A proline at the end of a loop, just ahead of a helix, lay at the center of this site. The target was a WGR domain-containing protein from unclassified Hyphomicrobiales, possibly a single domain of it, and the binder was a 119-residue nanobody. Both structures and changes in binding came from prediction, with nothing measured at the bench.

Target: MADEFVIESRTANTIKVRHLAHGHRYTFHVKTEASRRILRVGLGQRNRKASLPITAFETAARTFAEREARKAGLID

Starting nanobody: QVQLVESGGGLVQAGGSLRLSCAASGSLFSIGDMGWYRQAPGKQRELVAAILSDGRIHYADSVKGRFTISRDNAKNTVYLQMNSLKPGDTAVYYCNLDDERYGYVEPYWGQGTQVTVSS

Co-folded model of the target and the binder:
């Protein structure tokens, strides 16, 4: 039930999330494609002290960011 | 851009062994975090084993003690030795490199190599 990620920042066109256990940061940008607002992955930041690669959590980070962006009205 | 080619998959009976290879091309000395991932039908891709740029190694609990990851920097190749294979290990296996020179970008996933373990 506890979230795996936390929102670090959110603007009208960007949401950044951090993995709680491993500290990797993922950035997503709001883009309009085919008249719909979606998230596209942007430049992220590795936590060099993490025991797992940043790629290991990308799908989960995207899922969390999409859920939070939809709640905030940034995407449809 | 580093291109990765997975190989070594096949059909094997439960209890058997396979050795997967992940050959990197294009960048001989750009050593990032390397990981083996797998995806079974209807499931999300999951991390199996990782060897980080500083040498630390991680295994998923489901494969610990049975799989061994290793790296040969002279050949730009990462290996996954898979022993005591179980039907639940059946999946397409992928390798991935997180190149540290440019920050994190969306990963490139190759075609992978199929591992099928019959009971």
């Amino acid at each position: 039930m506890a979230d795996e990620f936390v929102i670090e920042s959110r603007t009208a066109n960007t949401i950044k999330v951090r993995h709680l256990a491993h500290g990797h940061r993922y950035t997503f940008h709001v883009k309009t494609e085919a008249s719909r607002r979606i998230l596209r992955v942007g430049l992220g930041q590795r936590n060099r002290k993490a025991s797992l690669p940043i790629t290991a959590f990308e799908t989960a980070a995207r899922t969390f960011a999409e859920r939070e962006a939809r709640k905030a009205g940034l995407i449809d | 851009q580093v291109q990765l080619v997975e190989s070594g998959g096949g059909l094997v009976q439960a209890g058997g062994s396979l050795r997967l290879s992940c050959a990197a091309s294009g960048s001989l000395f750009s050593i990032g975090d390397m990981g083996w991932y797998r995806q079974a039908p209807g499931k999300q891709r999951e991390l199996v084993a990782a060897i980080l740029s500083d040498g630390r190694i991680h295994y998923a609990d489901s494969v610990k003690g049975r799989f061994t990851i290793s790296r040969d920097n002279a050949k730009n190749t990462v290996y996954l030795q898979m022993n005591s294979l179980k039907p639940g290990d059946t999946a397409v296996y992928y390798c991935n490199l997180d190149d540290e020179r440019y920050g994190y970008v969306e990963p490139y996933w190759g075609q992978g190599t199929q591992v099928t373990v019959s009971s």

Numbering ran sequentially along each chain, not by an antibody scheme. The proline, target P53, touched the binder's D33 in CDR1 and its A50 and L52 in CDR2. The nanobody's framework lay against the target helix at T55 and A56, while CDR3 reached target G44, R46 and R48 in the loop. Each variant was built on the reference, the best design up to that point, and compared with it.

A50E, in the binder's CDR2, brought a large predicted loss. The alanine had rested against target P53, and with glutamate there the complex could not be placed reliably. A long, charged side chain probably found neither room nor a partner beside the proline ring.

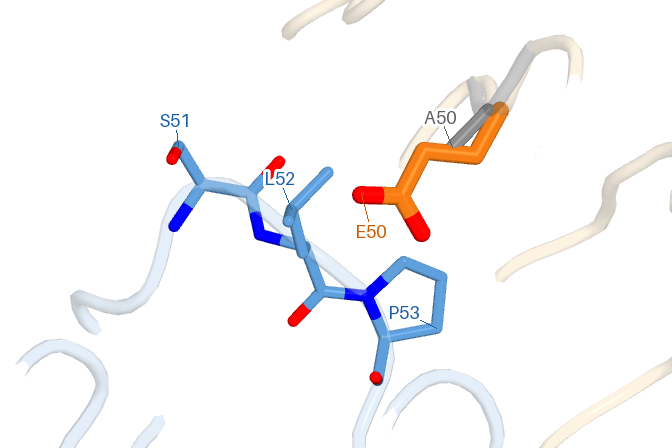
Binder A50E is overlaid on the earlier pose near target S51, L52 and P53, with the old side chain gray, the new one orange and target residues blue. Only one of the repeated predictions is pictured each time, with dashes for its possible hydrogen bonds; the description keeps to bonds found in a majority of the models.

With D33Y/R56F, computed binding went down steeply. Binder D33 had touched target P53, and binder R56 had hydrogen-bonded to the backbone of target A50. Phenylalanine cannot make that bond, and tyrosine may have crowded the proline, but no dependable pose emerged and the two effects could not be separated.

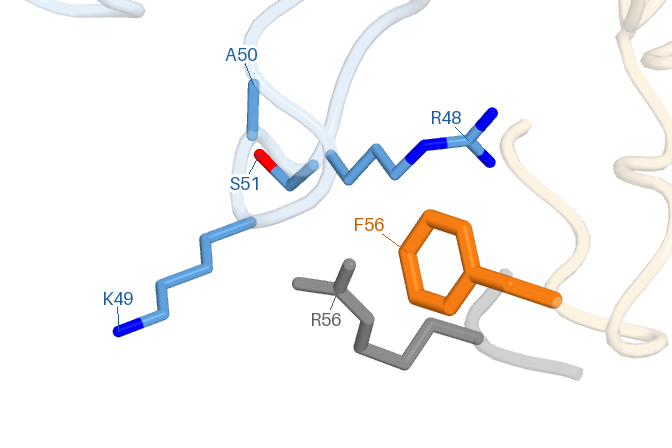
Binder R56F is shown with target R48, K49, A50 and S51.

A50R/G103A was strongly disfavored by the calculation. The binder's A50 contact with target P53 was again at stake, while G103 in CDR3 had only grazed target L43, G44 and R46. The binding mode became uncertain. Arginine's bulk was a plausible cause, though losing a flexible glycine could also have mattered.

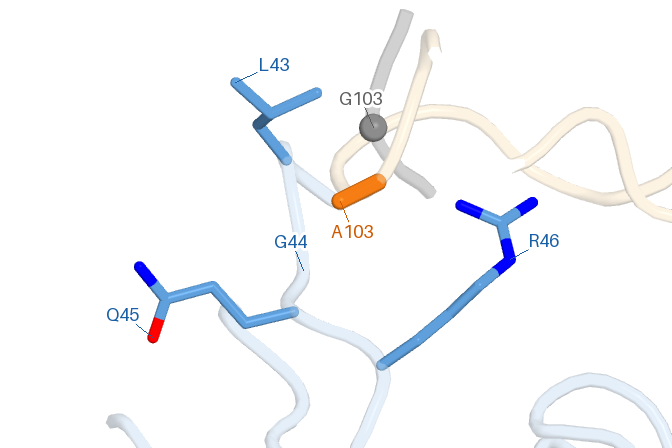
Binder G103A is superimposed on the earlier pose beside target L43, G44, Q45 and R46.

Predicted affinity fell with A50I, which also left the nanobody without a trustworthy placement. Isoleucine is nonpolar and might have seemed a natural partner for target P53. With acidic, basic and hydrophobic replacements all faring poorly, limited space was the simplest reading of binder position 50.

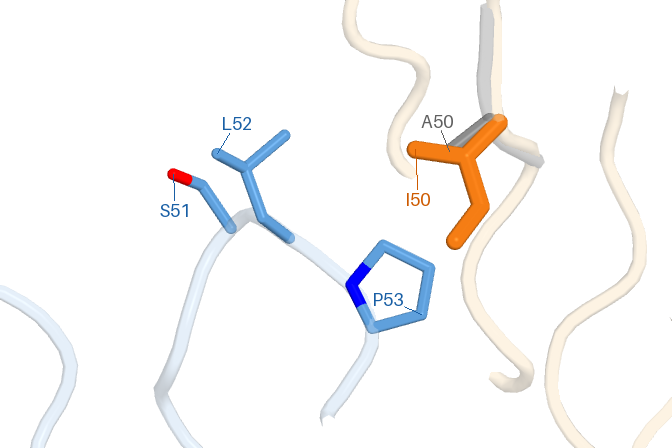
Binder A50I is laid over the earlier pose next to target S51, L52 and P53.

D98W/P107S, both in CDR3, was predicted to weaken binding. Binder D98 had contacted target I54 and hydrogen-bonded to T55, and binder P107 had leaned on target T55 and E58. The model settled on no convincing arrangement, so either a large indole against the helix or the loss of proline's rigidity could have been responsible.

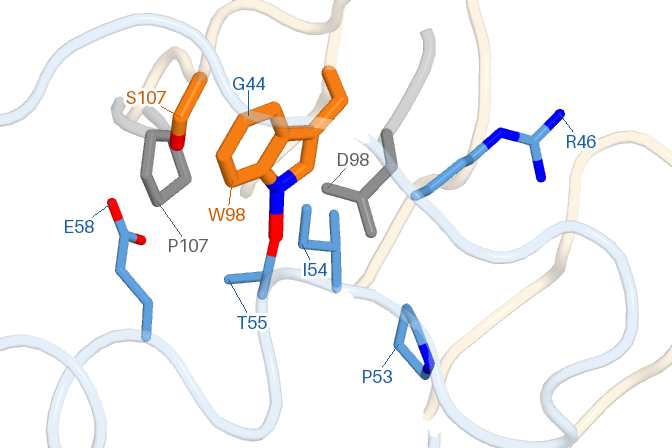
Binder D98W and P107S appear with target G44, R46, P53, I54, T55 and E58.

Y104V gave a predicted gain and became the reference. The CDR3 tyrosine had lain against target Y26, G44 and I54, with hydrogen bonds to the G44 backbone and to E58. Valine rested on target L43 instead, and the loop shifted: binder V105 took over the backbone pairing with G44 and touched R46, while binder E106 moved from target V41 to L43. Binder D98 and P107 lost their contacts with target I54 and E58, respectively. The smaller side chain apparently let CDR3 settle more favorably along the target loop, even at the cost of the tyrosine's many interactions.

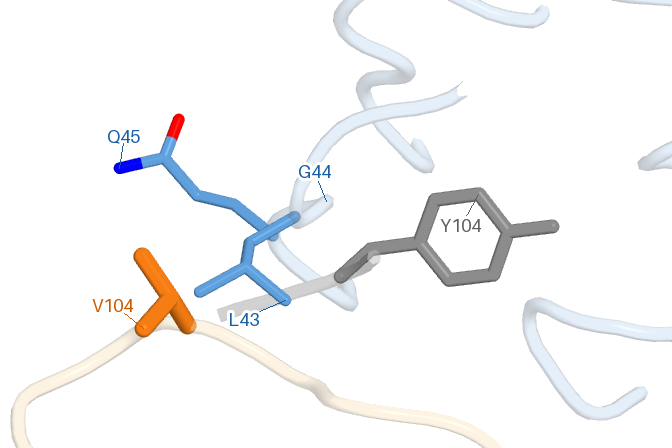
Binder Y104V is shown near target L43, G44 and Q45, with the old binder overlaid on the new pose.

Computed binding went up with H58Y/E106R, and both substitutions were carried forward. The partners stayed the same, target L52 for binder position 58 and target L43 for position 106. Tyrosine may have covered its leucine better, and arginine has a longer aliphatic stem to offer, but the contacts did not reveal which helped.

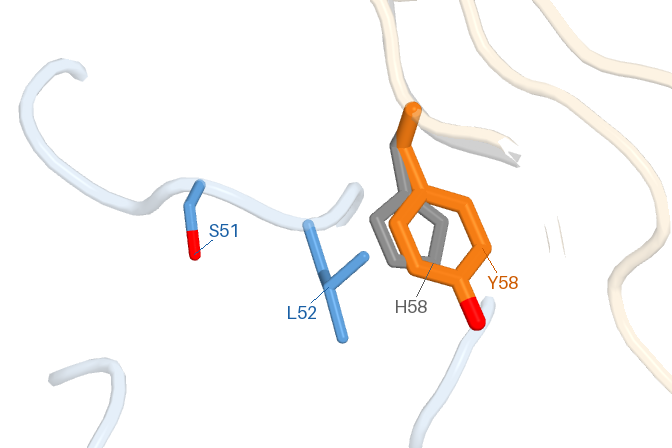
Binder H58Y is drawn beside target S51 and L52.

D98T/V105L was predicted to weaken binding considerably. Binder D98 by now only brushed target I54 and T55, and threonine merely skimmed T55. Leucine at binder position 105 kept the backbone bond to target G44 and the contact with R46, and also reached I54, while framework L47 picked up target P53. These contacts did not account for the loss.

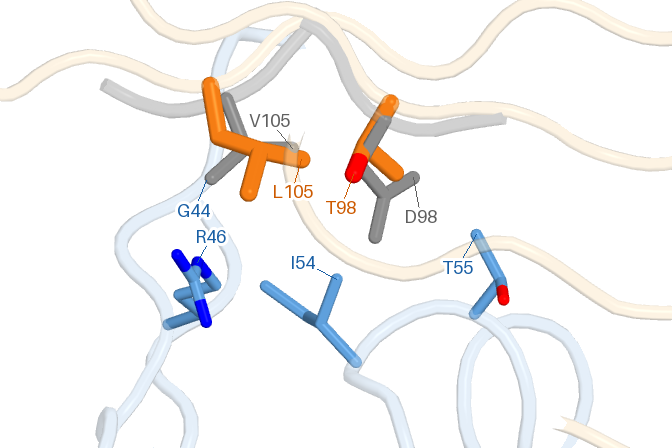
Binder V105L and D98T are shown with target G44, R46, I54 and T55.

D98Q left predicted affinity about where it was, and the aspartate stayed. Glutamine came loosely within reach of target R46, P53, I54 and T55. Binder L47 gained target P53, while binder L52 lost it and binder Y37 lost target A56. A negative charge at position 98 therefore seemed dispensable in this background.

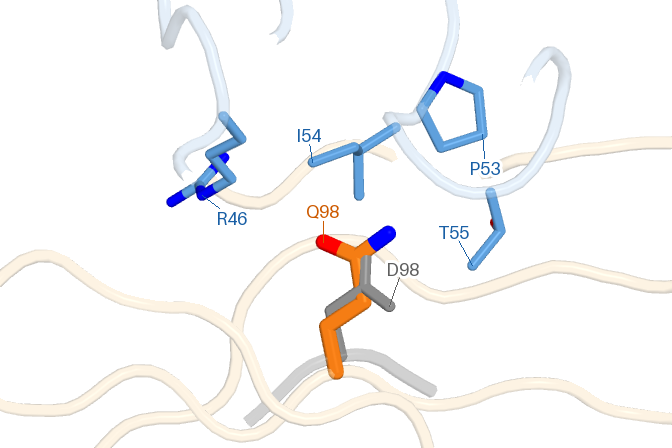
Binder D98Q appears among target R46, P53, I54 and T55.

The calculation disfavored R56K/Y58F. In the reference, binder R56 hydrogen-bonded to the backbone of target R48, K49 and A50, whereas lysine only hovered near K49, A50 and S51. Phenylalanine still lay on target L52. A guanidinium can span neighboring carbonyls better than lysine's amine, making R56K the likelier cause, although the tyrosine hydroxyl was removed at the same time.

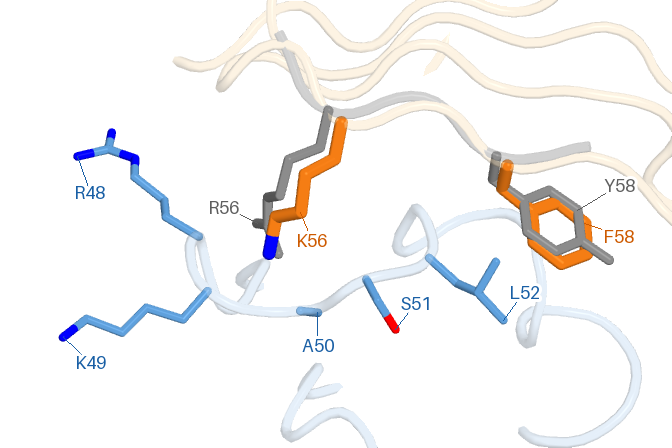
Binder R56K and Y58F are drawn with target R48, K49, A50, S51 and L52.

V105D produced a predicted loss. The binder's valine had paired with the backbone of target G44 and rested against R46. Aspartate did neither, ending up in faint contact with target V41 and G42. It formed no salt bridge with the arginine, and probably suited this close, backbone-paired position less well than a nonpolar, strand-favoring residue.

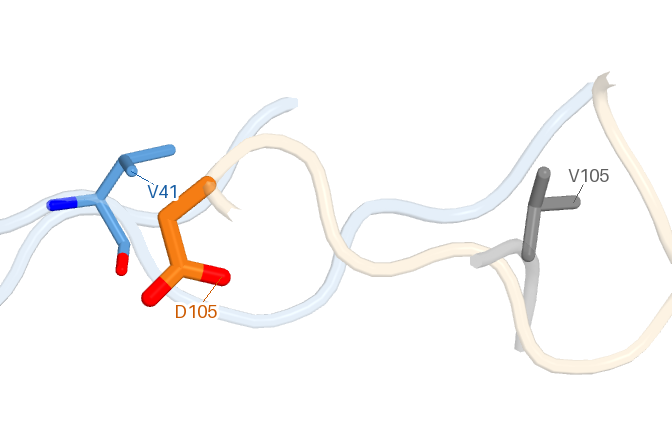
Binder V105D is shown near target V41, with the old binder superimposed on the new pose.

Predicted affinity fell sharply with L52Y/D98L. The binder's L52 had covered target S51 and P53; tyrosine hydrogen-bonded to the S51 backbone and lay on target L52 and P53. Leucine at position 98 made firmer contact with target I54. However, binder D33 came off P53, and binder R56 lost its bond to target K49. The larger ring may have displaced its neighbors, though its effect was not isolated.

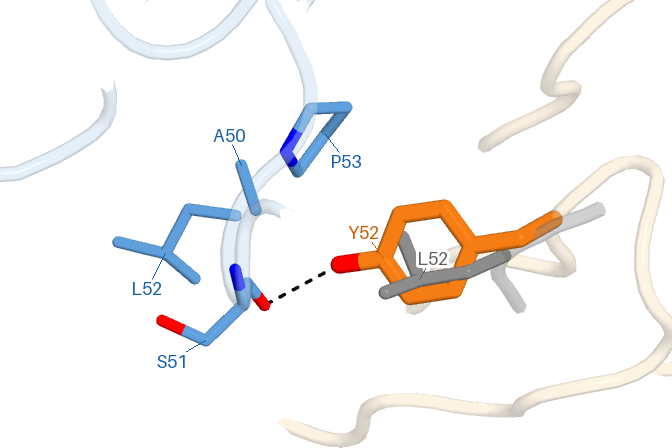
Binder L52Y is pictured with target A50, S51, L52 and P53.

For D33I/L52I, the predicted loss was large, and no reliable pose remained. In the reference, binder D33 formed a salt bridge with target R46 as well as touching P53, and binder L52 sat on S51 and P53. Isoleucine could not replace the charge at position 33, and its branching may have fitted poorly at either site.

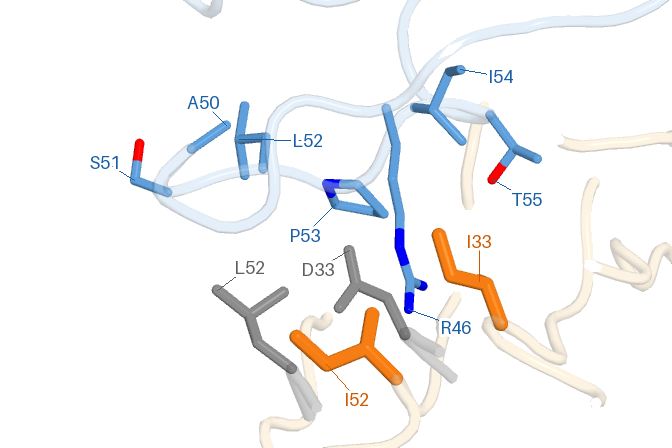
Binder D33I and L52I are shown with target R46, A50, S51, L52, P53, I54 and T55.

E100Q sent computed binding far down. This CDR3 glutamate had formed salt bridges with target R46 and R48. Glutamine still touched and hydrogen-bonded to R46 but no longer engaged R48, and new contacts by binder D98 and V105 did not compensate. Because the two side chains are nearly the same shape, the result pointed to the negative charge itself.

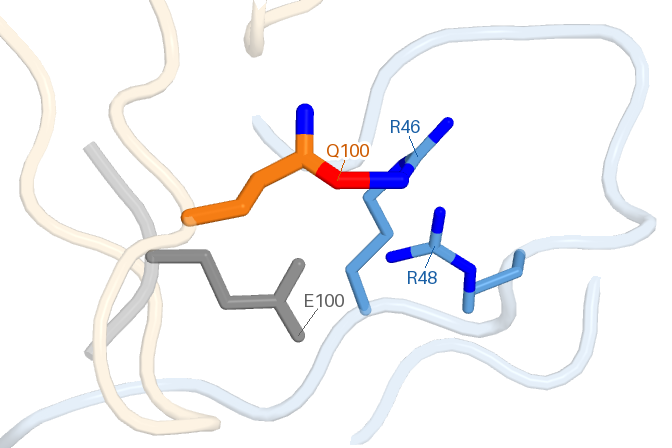
Binder E100Q is drawn with target R46 and R48.

D33Y/V105E was heavily disfavored by the calculation. It removed the binder's D33 salt bridge to target R46 and put an acid in place of V105, which had paired with target G44. The nanobody's position could no longer be trusted. Both changes echoed earlier predicted losses, but their shares here were unknown.

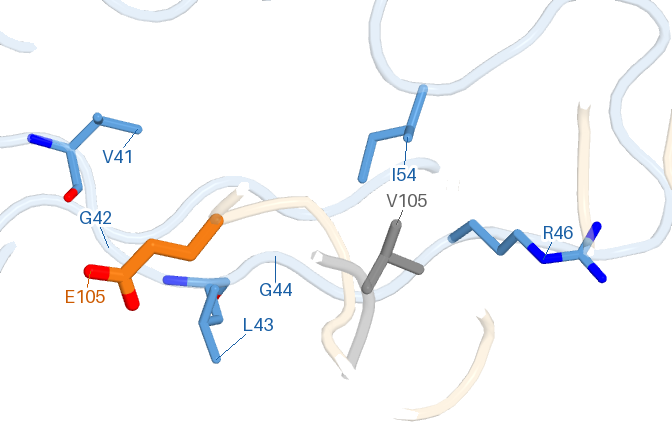
Binder V105E is overlaid on the earlier pose near target V41, G42, L43, G44, R46 and I54.

With Y58R, computed binding held roughly steady, and the tyrosine was retained. Arginine kept the contact with target L52, touched S51 and hydrogen-bonded to its backbone. Meanwhile binder R56 lost its bonds to target R48 and K49, so the new interactions may simply have offset the old.

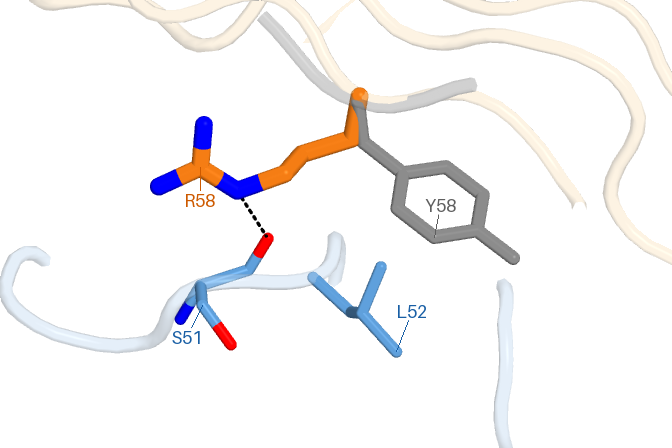
Binder Y58R appears beside target S51 and L52.

Predicted affinity rose with I31S, which became the reference. Neither side chain at this CDR1 position touched the target consistently. Elsewhere, binder D98 and V105 settled against target I54, and D98 hydrogen-bonded to target T55 as binder Y37 and N96 gave up their bonds to it. The effect was presumably indirect, perhaps through the shape of CDR1 and its influence on CDR3.

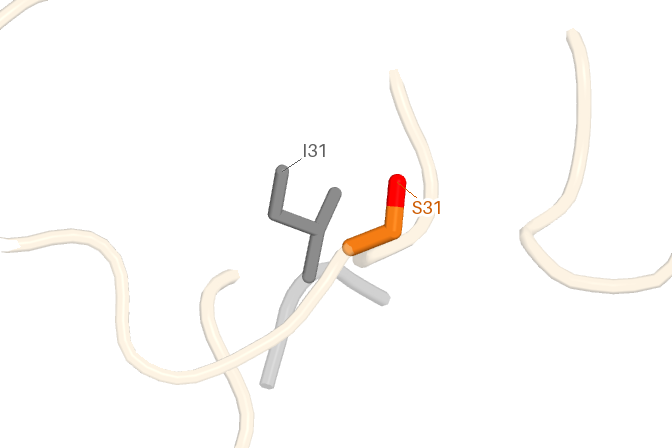
Binder I31S is shown with no target residue close enough to draw.

L28D made no appreciable difference to computed binding and was not kept. This CDR1 position had no stable target contact as either leucine or aspartate. Making an off-interface residue polar was thus not enough in itself to give a predicted gain.

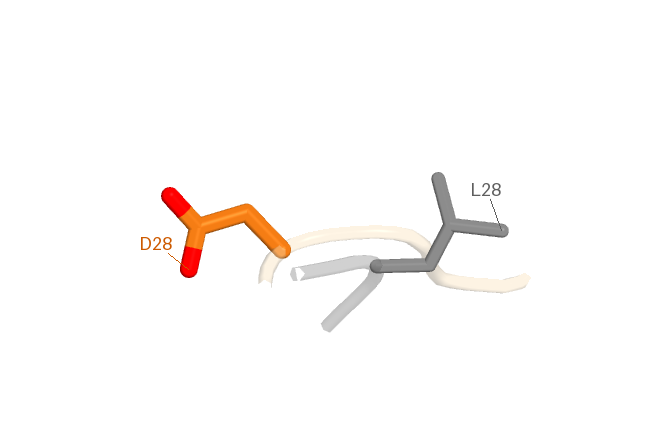
Binder L28D is pictured without any target residue in range.

R56Q was predicted to weaken binding greatly. The arginine's hydrogen bonds to the backbone of target R48, K49 and A50 gave way to glancing contact with A50 and S51. Binder N96 regained its bond to target T55, but R106 left target L43. Here the arginine was replaced alone, supporting the idea that its reach and guanidinium group held this turn of the loop.

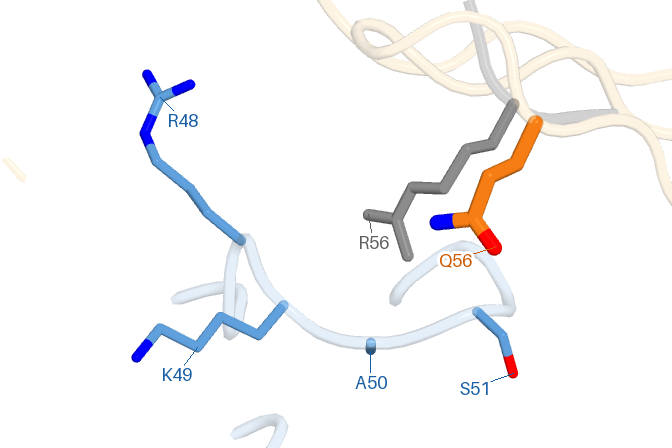
Binder R56Q is drawn with target R48, K49, A50 and S51.

The best design overall carried I31S/H58Y/Y104V/E106R. Its predicted binding was far stronger than that of the starting nanobody, although the modelled interface was only moderately confident.

Final nanobody: QVQLVESGGGLVQAGGSLRLSCAASGSLFSSGDMGWYRQAPGKQRELVAAILSDGRIYYADSVKGRFTISRDNAKNTVYLQMNSLKPGDTAVYYCNLDDERYGVVRPYWGQGTQVTVSS

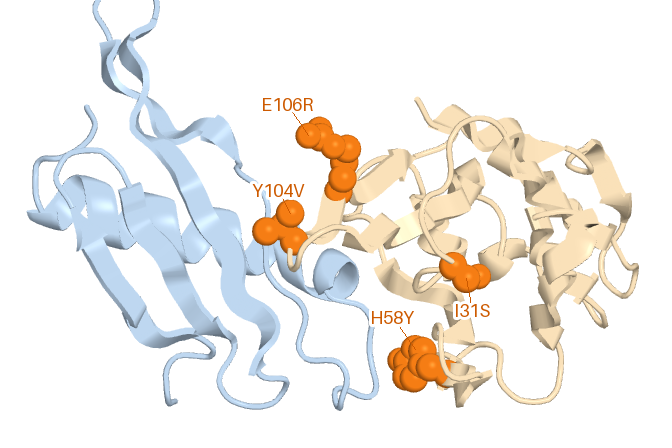
The whole final complex is shown with the target pale blue, the binder pale orange and the side chains that differ from the start as orange spheres.

For this target, the predictions favored acids facing the loop's arginines and an arginine facing its backbone. Binder E100 paired with target R46 and R48, binder D33 also engaged R46, and binder R56 held the backbone from target R48 to A50. Single substitutions made the case for E100 and R56, whereas D33 was only ever changed alongside another residue. Around target P53 the calculation preferred a snug fit, with alanine at binder position 50 and, less certainly, leucine at 52. Either tyrosine or arginine at binder position 58 served to cover target L52.

In CDR3, the predictions favored a compact valine at 104 against target L43, and valine at 105 with its backbone paired to target G44. Binder Y37, N96, D98 and W109 lined the target helix, though only position 98 was varied among them, and it tolerated glutamine. Serine was preferred to isoleucine at 31, away from the interface. On this computed evidence, the things to avoid were bulk beside the proline, an acid at 105, and any loss of the charge at 100 or the guanidinium at 56.